# A nanobody against a small heat shock protein domain

The target is an SHSP (small heat shock protein) domain-containing protein from an unclassified member of the Planctomycetota. The site consists of two stretches of its chain, mostly strand with adjoining loops and a short helix, where nonpolar side chains lie among acidic ones.

Target sequence: MTDIMHRVLHSSFSTGQKPPDWVPAVDISEMCDHWEVIVELAGVRHDDIEVYTENRHLTITGWRHDPSSPEKVRLHQMEIEQGQFRRRVLLPAGVDEDAITARYRDGLLRVRIPKH

Starting nanobody (VHH): QVQLVESGGGLVQAGGSLRLSCAVSGRSLINGVAGWFRQAPGKEREFVATIYMRDGSTLYADSVKGRFTISRDTAKNMVFLQMNSLKIEDTALYYCAVRQSLIPNFRFDPRRYHYWGQGTQVTVSS

Predicted structure:
């Protein structure tokens, strides 16, 4: 038990990867000439999103700030996740990575991934 | 394999001009962010200028605004830094850096760039 727990904890630290505070929901659809990745980021500002590709992965990362009023006097229920988010999606084979585009509107990030 | 080759550095008198070039091979930069960073002896690497290759949008460090201009040639996969009105304080090793980005936030942060050149020296004399 102790040795296994040390390996798990050590592996997390040795990779240098911190888990995000939350992981956004993602839908992936395939069309005849492209794929579309839709990421749910309600309440996230455009300036707080970063989207990039590296090593055949699409990475979506950023921050969602506390959506609640600073004037609140009590919390009765708190379920909306906040803080750092990160989601990675493996790019399918046969995609034109140089033609990938993204747009953000109404709390939805839409990434278009053309096929060759 | 992505490779970056800087050129155009050298010795120049204060008030003079230099133009740096960065040729990127091994990957198209159409969805890339390219930047120039510099490091003077004994100091940390600092942001100078960045350009998003898709739309040409730029961001400059306050210390170089109005004197330096970053530009691009997307077809040739090249990035340039025109440095005018050079000051002694601009003396540094200048690095070109790139990354792929679809939403190019946080462009000032060198930790967000994955590919770097070896640098070209700019020395400004009085």
């Amino acid at each position: 038990m102790t040795d296994i727990m040390h390996r798990v904890l050590h592996s997390s630290f040795s990779t240098g990867q911190k888990p995000p505070d939350w992981v956004p929901a993602v839908d992936i659809s395939e069309m005849c000439d492209h794929w579309e990745v839709i990421v749910e980021l309600a309440g996230v500002r455009h300036d707080d999103i970063e989207v990039y590709t590296e090593n055949r992965h699409l990475t979506i990362t950023g921050w969602r700030h506390d959506p609640s009023s600073p004037e609140k006097v009590r919390l009765h229920q708190m379920e909306i996740e906040q803080g750092q988010f990160r989601r990675r999606v493996l790019l399918p084979a046969g995609v034109d990575e140089d033609a990938i585009t993204a747009r953000y509107r109404d709390g939805l990030l839409r990434v278009r991934i053309p096929k060759h | 394999q992505v490779q970056l080759v800087e050129s155009g550095g050298g010795l120049v008198q204060a008030g003079g001009s230099l133009r740096l070039s960065c040729a990127v091979s091994g990957r198209s930069l159409i969805n890339g962010v390219a930047g120039w960073f510099r490091q003077a002896p004994g100091k940390e690497r600092e942001f100078v200028a960045t350009i998003y290759m898709r739309d040409g949008s730029t961001l400059y460090a306050d210390s170089v605004k109005g004197r330096f201009t970053i530009s691009r040639d997307t077809a040739k996969n090249m990035v340039f830094l025109q440095m005018n009105s050079l000051k002694i304080e601009d003396t540094a090793l200048y690095y070109c850096a790139v990354r792929q980005s679809l939403i190019p936030n946080f462009r000032f942060d060198p930790r967000r760039y994955h590919y770097w050149g070896q640098g070209t020296q700019v020395t400004v004399s009085s």

Residues are numbered sequentially along each chain, without an antibody scheme. Nothing here comes from an assay: the structures and all effects on binding are a model's predictions.

Initially, the binder's CDR3 lies along the stretch from target His46 to Val51. Binder Leu102 pairs its backbone with target Val51, Ile103 rests on neighboring nonpolar residues, and Arg99 and Arg112 form salt bridges with target Glu50. CDR1 and CDR2 meet the other stretch, around target Asp98 and Ile100. Every mutation is in the binder, and each variant is built on and compared with the running best.

## CDR1 and the tip of CDR3

Gly32 to Ser, in CDR1, is expected to enhance affinity greatly. Neither residue makes steady contact with the target, but the surroundings shift. Binder Asn31 gains a hydrogen bond to the backbone of target Glu97, Arg54 settles against target Thr101, and Leu102 against target Tyr52, while Asn105 loses its bond to target His46. Serine allows fewer backbone conformations than glycine, so it may steady the loop. This variant becomes the running best.

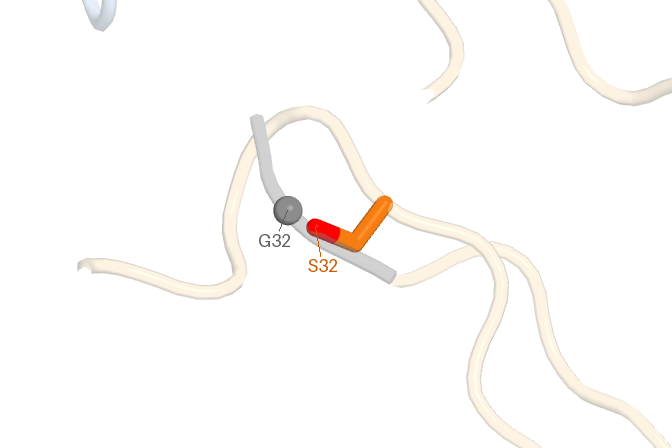
Gly32 to Ser, with the old side chain gray and the new one orange; target residues, blue in close-ups, are too distant to appear here. Only one of the repeated predictions is pictured each time, with dashes for its possible hydrogen bonds; the description keeps to bonds found in a majority of the models.

With Ile103 to Trp and Asn105 to Val in CDR3, the nanobody is far less likely to bind, by the model. Ile103 lies against target His46, Ile49, Val51 and Ala102, and Asn105 hydrogen-bonds to the backbone of target Ile49. The variant has no reliable placement. Tryptophan may be too bulky, and valine has no polar side chain, but the effects cannot be separated here.

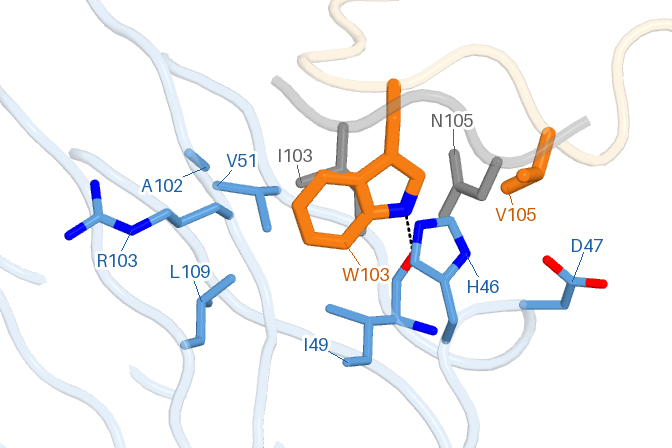
Ile103 to Trp and Asn105 to Val, with target His46, Asp47, Ile49 and Val51.

Ser101 to Trp with Leu102 to Tyr, also in CDR3, is computed to be unfavorable. Where serine only grazes target Val51, tryptophan covers target Glu50 and Tyr52. Tyrosine keeps leucine's backbone pairing and adds hydrogen bonds to target Thr53 and Glu97. However, binder Ile30, Asn31 and Arg54 lose contacts with target Glu97 and Asp98, so the larger rings may gain local contact at the expense of the other loops. Neither mutation is kept.

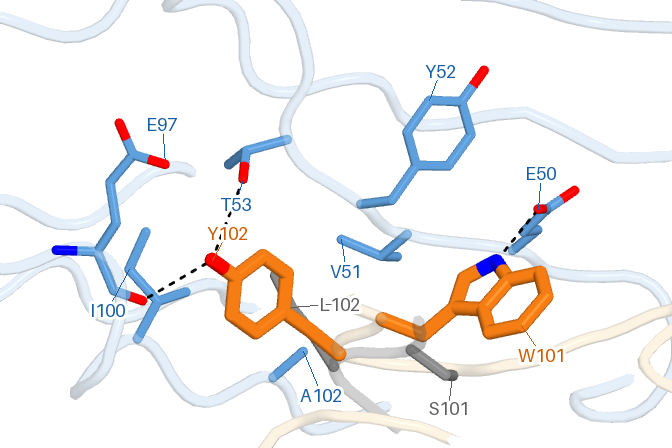
Ser101 to Trp and Leu102 to Tyr, with target Glu50, Val51, Tyr52, Thr53 and Glu97.

A large reduction in affinity is expected from Ile30 to Asn with Asn31 to Arg, in CDR1. Ile30 rests on target Asp98, and Asn31 hydrogen-bonds to the backbone of target Glu97 and Ile100. Once both change, the model cannot place the binder with confidence. Arginine might seem suited to this acidic patch, but the pair may disrupt a close fit that depends on shape.

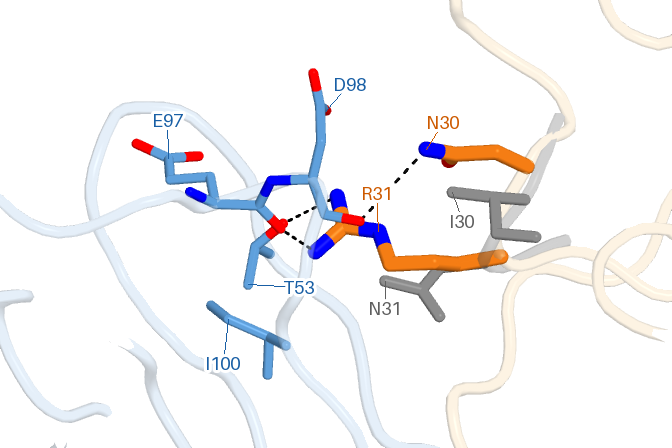
Ile30 to Asn and Asn31 to Arg, with target Glu97, Asp98 and Ile100.

Leu102 to Ile is computed to be unfavorable. Isoleucine preserves the backbone pairing and the packing on target Val51, Tyr52 and Ile100, and adds target Thr101 and Ala102. Elsewhere contacts are traded: binder Asn105 and Phe106 gain some, while Arg54, Ile103 and Arg107 lose some. Branching closer to the backbone may shift the loop, though the contacts give no clear explanation.

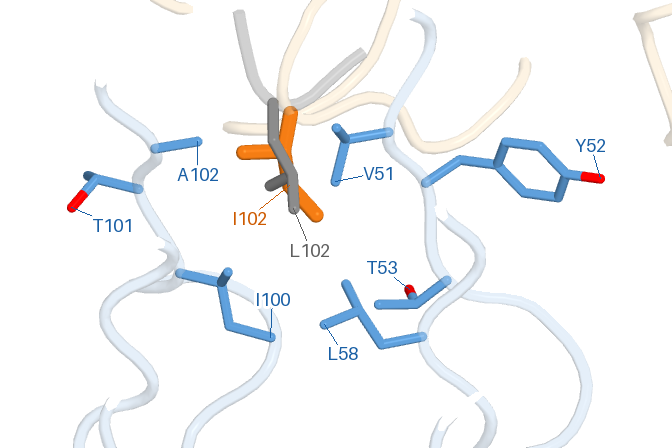
Leu102 to Ile, with target Val51, Tyr52, Ile100, Thr101 and Ala102.

## CDR3 along the stretch from target His46 to Glu54

Arg107 to Tyr leaves predicted affinity about the same. Arginine's salt bridge with target Glu50 and hydrogen bond to the backbone of target Asp47 give way to a bond to the backbone of target Ile49. Binder Asn105 also gains a bond to target His46. These may offset the lost charge pair, and Arg107 stays.

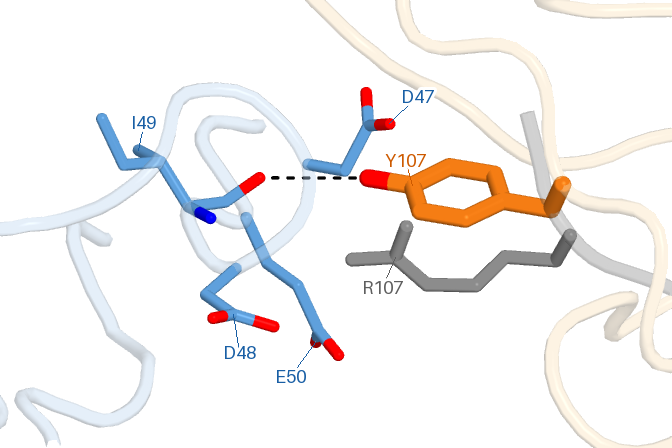
Arg107 to Tyr, with target Asp47, Ile49 and Glu50.

Gln100 to Leu makes the nanobody more likely to bind, by the model. Glutamine lies against target Tyr52, and leucine extends that contact to target Glu54. Binder Arg27 and Tyr115 gain hydrogen bonds to target Thr53 and Glu54, respectively, and Leu102 reaches target Ala102. A nonpolar side chain probably suits the tyrosine ring better than an amide does. Leu100 joins Ser32 in the running best.

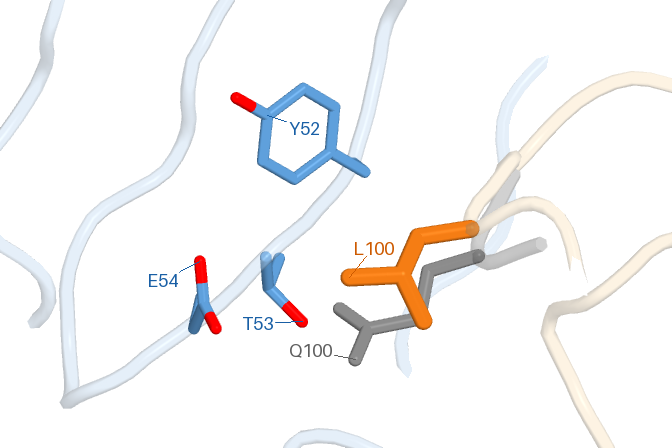
Gln100 to Leu, with target Tyr52, Thr53 and Glu54.

Asn105 to Tyr is expected to reduce affinity. Asparagine hydrogen-bonds to the backbone of target His46 and Ile49, whereas tyrosine lies against target His46 and Asp47 and bonds to the latter. A short amide seems better suited to reaching this loop's backbone, so Asn105 is retained.

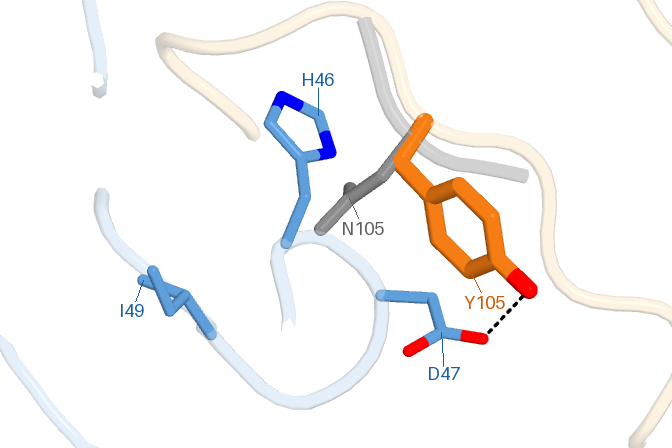
Asn105 to Tyr, with target His46, Asp47 and Ile49.

Leu102 to His is computed to be strongly unfavorable. Leucine pairs with the target strand and nestles among target Val51, Tyr52, Ile100 and Ala102, but histidine yields no dependable complex. Its flat, polar ring is probably a poor match for these largely nonpolar surroundings.

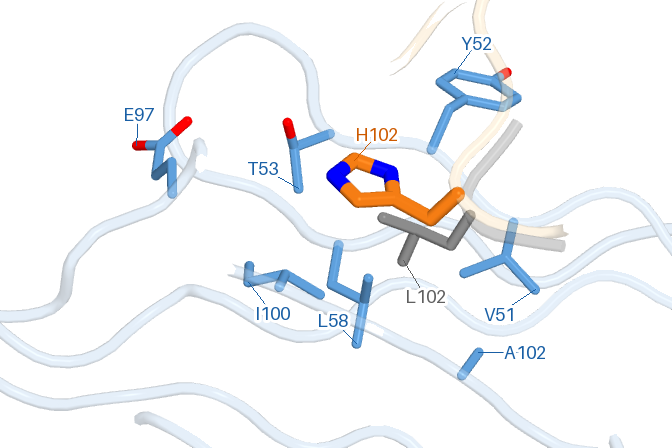
Leu102 to His, with target Val51, Tyr52, Ile100 and Ala102.

No appreciable change in affinity is expected from His114 to Tyr. Histidine only brushes target Tyr52, and tyrosine makes no lasting contact, which suggests a peripheral position. The running best is unchanged.

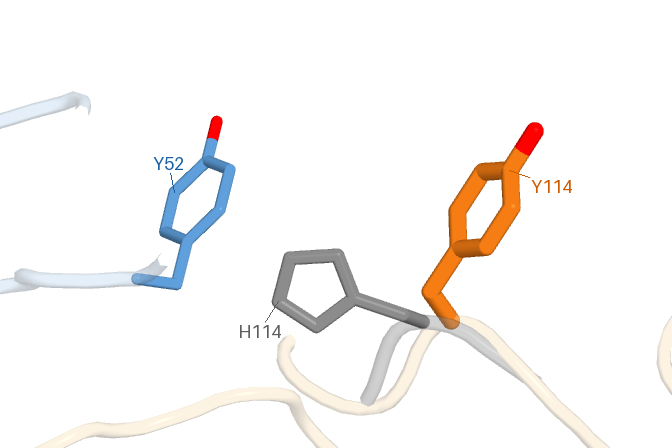
His114 to Tyr, with target Tyr52.

Asn31 to Asp with Leu102 to Phe leaves the nanobody much less likely to bind, by the model. No trustworthy placement emerges to preserve Asn31's bonds to the target backbone or Leu102's strand pairing. Aspartate cannot donate a hydrogen bond from its side chain and brings negative charge near target Glu97 and Asp98, while phenylalanine may crowd leucine's space. Either could be responsible.

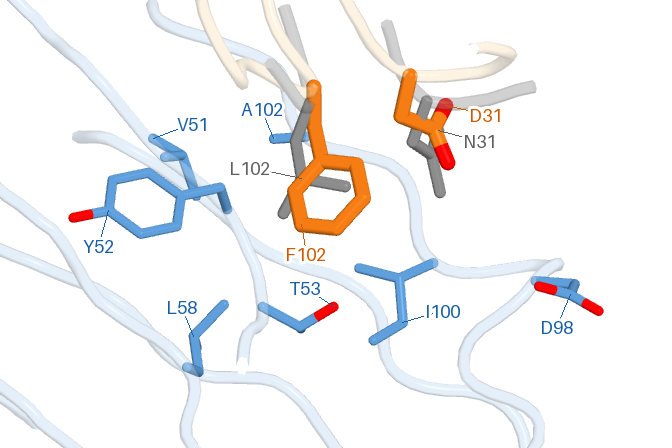
Asn31 to Asp and Leu102 to Phe, with target Val51, Tyr52, Asp98 and Ile100.

Pro104 to Asp is computed to be roughly neutral. Both residues make only glancing contact with target His46, so the new charge probably remains exposed to water. Proline stays.

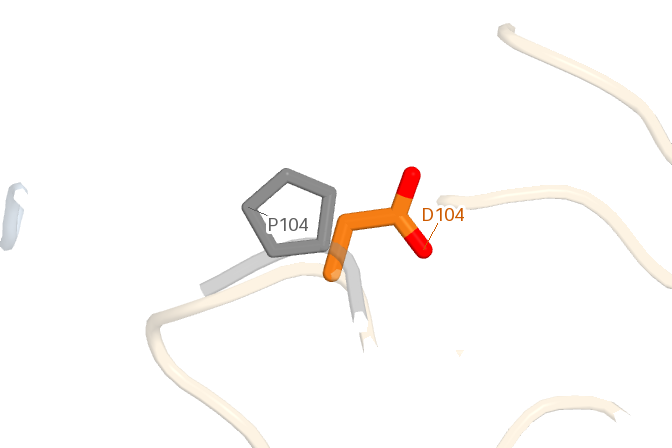
Pro104 to Asp, with no target residue near enough to be drawn.

## The patch around target Ile49 and the polar margins

Tyr52 to Phe in CDR2, together with Ile103 to Leu in CDR3, is expected to enhance affinity. Binder position 52 has no steady target contact before or after. Leu103 keeps isoleucine's contacts with target His46, Ile49, Val51 and Ala102, and also reaches target Arg103 and Leu109. Leucine's shape may fill this patch better, although an indirect contribution from Phe52 cannot be excluded. Both mutations enter the running best.

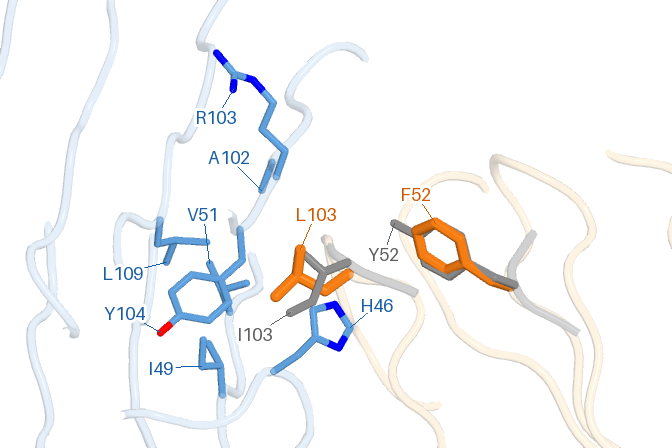
Tyr52 to Phe and Ile103 to Leu, with target His46, Ile49, Val51, Ala102, Arg103 and Leu109.

The model rates the nanobody less likely to bind with Ser28 to Val in CDR1 and Arg112 to Leu in CDR3. Serine's hydrogen bond to target Asp98 becomes simple packing, and arginine's salt bridge with target Glu50 dwindles to a faint touch. Binder Asn105 also stops packing against target His46. Each mutation takes a polar partner from a carboxylate, a plausible cost, but their shares are unknown. Both are discarded.

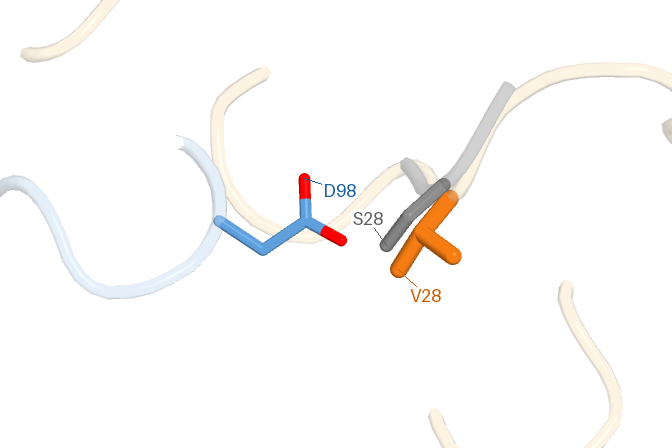
Ser28 to Val, with target Asp98.

Phe106 to Leu with Pro110 to Glu, in CDR3, is expected to leave affinity essentially unchanged. Neither original residue contacts the target steadily. Leu106 just reaches target Asp47, Glu110 stays clear, and binder Asn105 trades contacts with target His46 for a bond to the backbone of target Asp47. Both positions appear marginal, and the pair is not adopted.

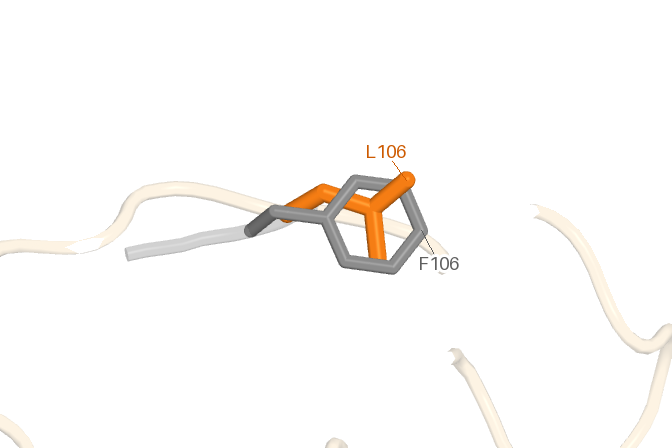
Phe106 to Leu, with no target residue within drawing range.

Together, Pro104 to Asp and Arg107 to Ser are computed to make little difference. Aspartate hydrogen-bonds to target His46, on which proline rests in the running best. Serine loses arginine's links to target Asp47 and Glu50, but binder Arg112 picks up a bond to the backbone of target Asp47, perhaps compensating. The running best stands.

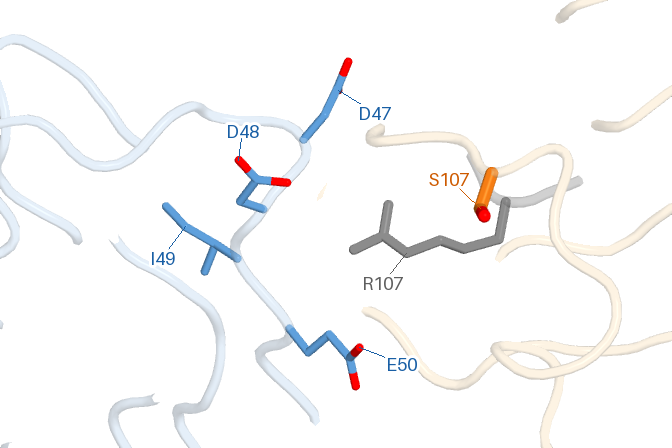
Arg107 to Ser, with target Asp47, Asp48, Ile49 and Glu50.

Leu103 to Trp is expected to reduce affinity sharply. Tryptophan still touches target His46, Ala102 and Leu109 and adds target Tyr104, but loses target Ile49, Val51 and Arg103. Binder Ser28, Asn31 and Arg54 also lose contacts with target Asp98, Ile100 and Thr101, respectively. The ring probably cannot sit as deeply as leucine and displaces the binder. Tryptophan alone may therefore explain the earlier result when it is paired with Val105.

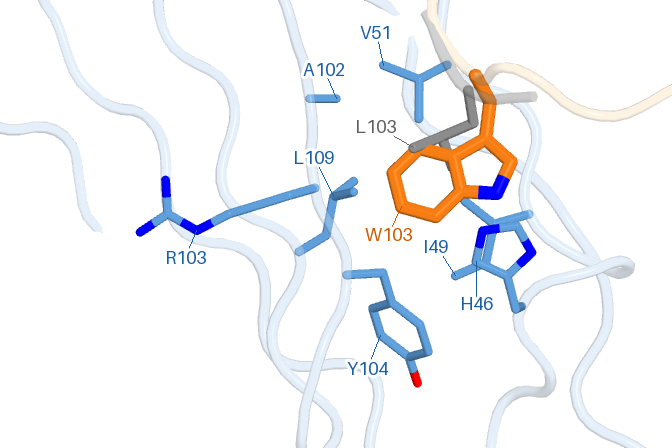
Leu103 to Trp, with target His46, Ile49, Val51, Ala102, Tyr104 and Leu109.

Leu103 to Asp is computed to be highly unfavorable. Leucine's broad packing shrinks to light touches on target His46 and Val51, and the same CDR1 and CDR2 contacts disappear as with tryptophan. A short, charged side chain would leave the nonpolar patch unfilled and be costly to bury. Leu103 remains.

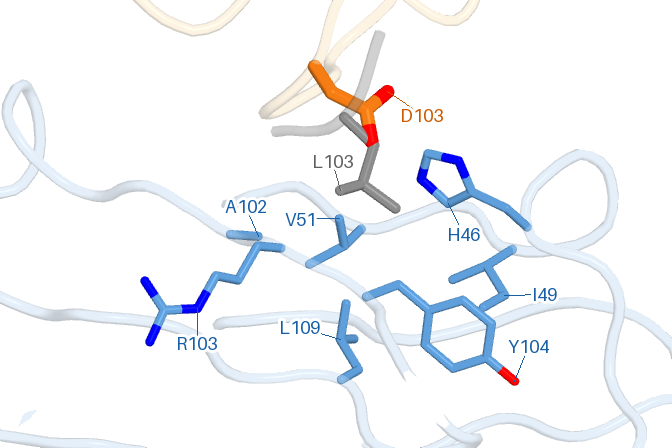
Leu103 to Asp, with target His46, Ile49, Val51 and Leu109.

## What the target wants from a binder

The best design overall carries Gly32 to Ser, Tyr52 to Phe, Gln100 to Leu and Ile103 to Leu. Its interface is confidently modelled, and it is far more likely to bind than the starting nanobody, by the model.

Final sequence: QVQLVESGGGLVQAGGSLRLSCAVSGRSLINSVAGWFRQAPGKEREFVATIFMRDGSTLYADSVKGRFTISRDTAKNMVFLQMNSLKIEDTALYYCAVRLSLLPNFRFDPRRYHYWGQGTQVTVSS

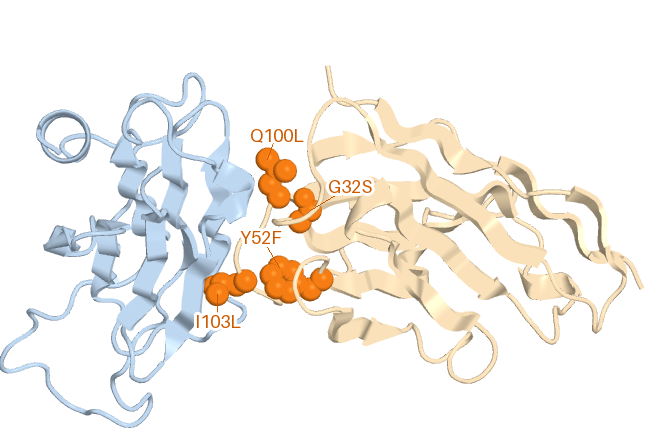
The final complex, with the target pale blue, the binder pale orange and side chains that differ from the start as orange spheres.

The predictions favor a core of medium-sized aliphatic side chains in CDR3. Binder Leu100 covers target Tyr52, Leu102 pairs with target Val51 and packs against target Ile100, and Leu103 fills the patch around target Ile49 and Leu109. Shape matters as well as hydrophobicity, since even isoleucine is disfavored at binder position 102.

Around this core, the predictions favor small polar residues: Asn105 to bond to the target backbone, and Ser32, which seems to support CDR1 indirectly. Binder Ser28, Ile30 and Asn31 near target Asp98, and Arg112 opposite target Glu50, are worth keeping, though they are changed only in paired mutations. Binder positions 104, 106, 107, 110 and 114 tolerate the replacements tried.

The computed results argue against aromatic rings at binder positions 102, 103 and 105, a carboxylate at 103, and replacing the polar partners of the target's acids with nonpolar residues at 28 and 112 together. They favor a CDR3 that fits snugly while leaving CDR1 and CDR2 in contact with the target.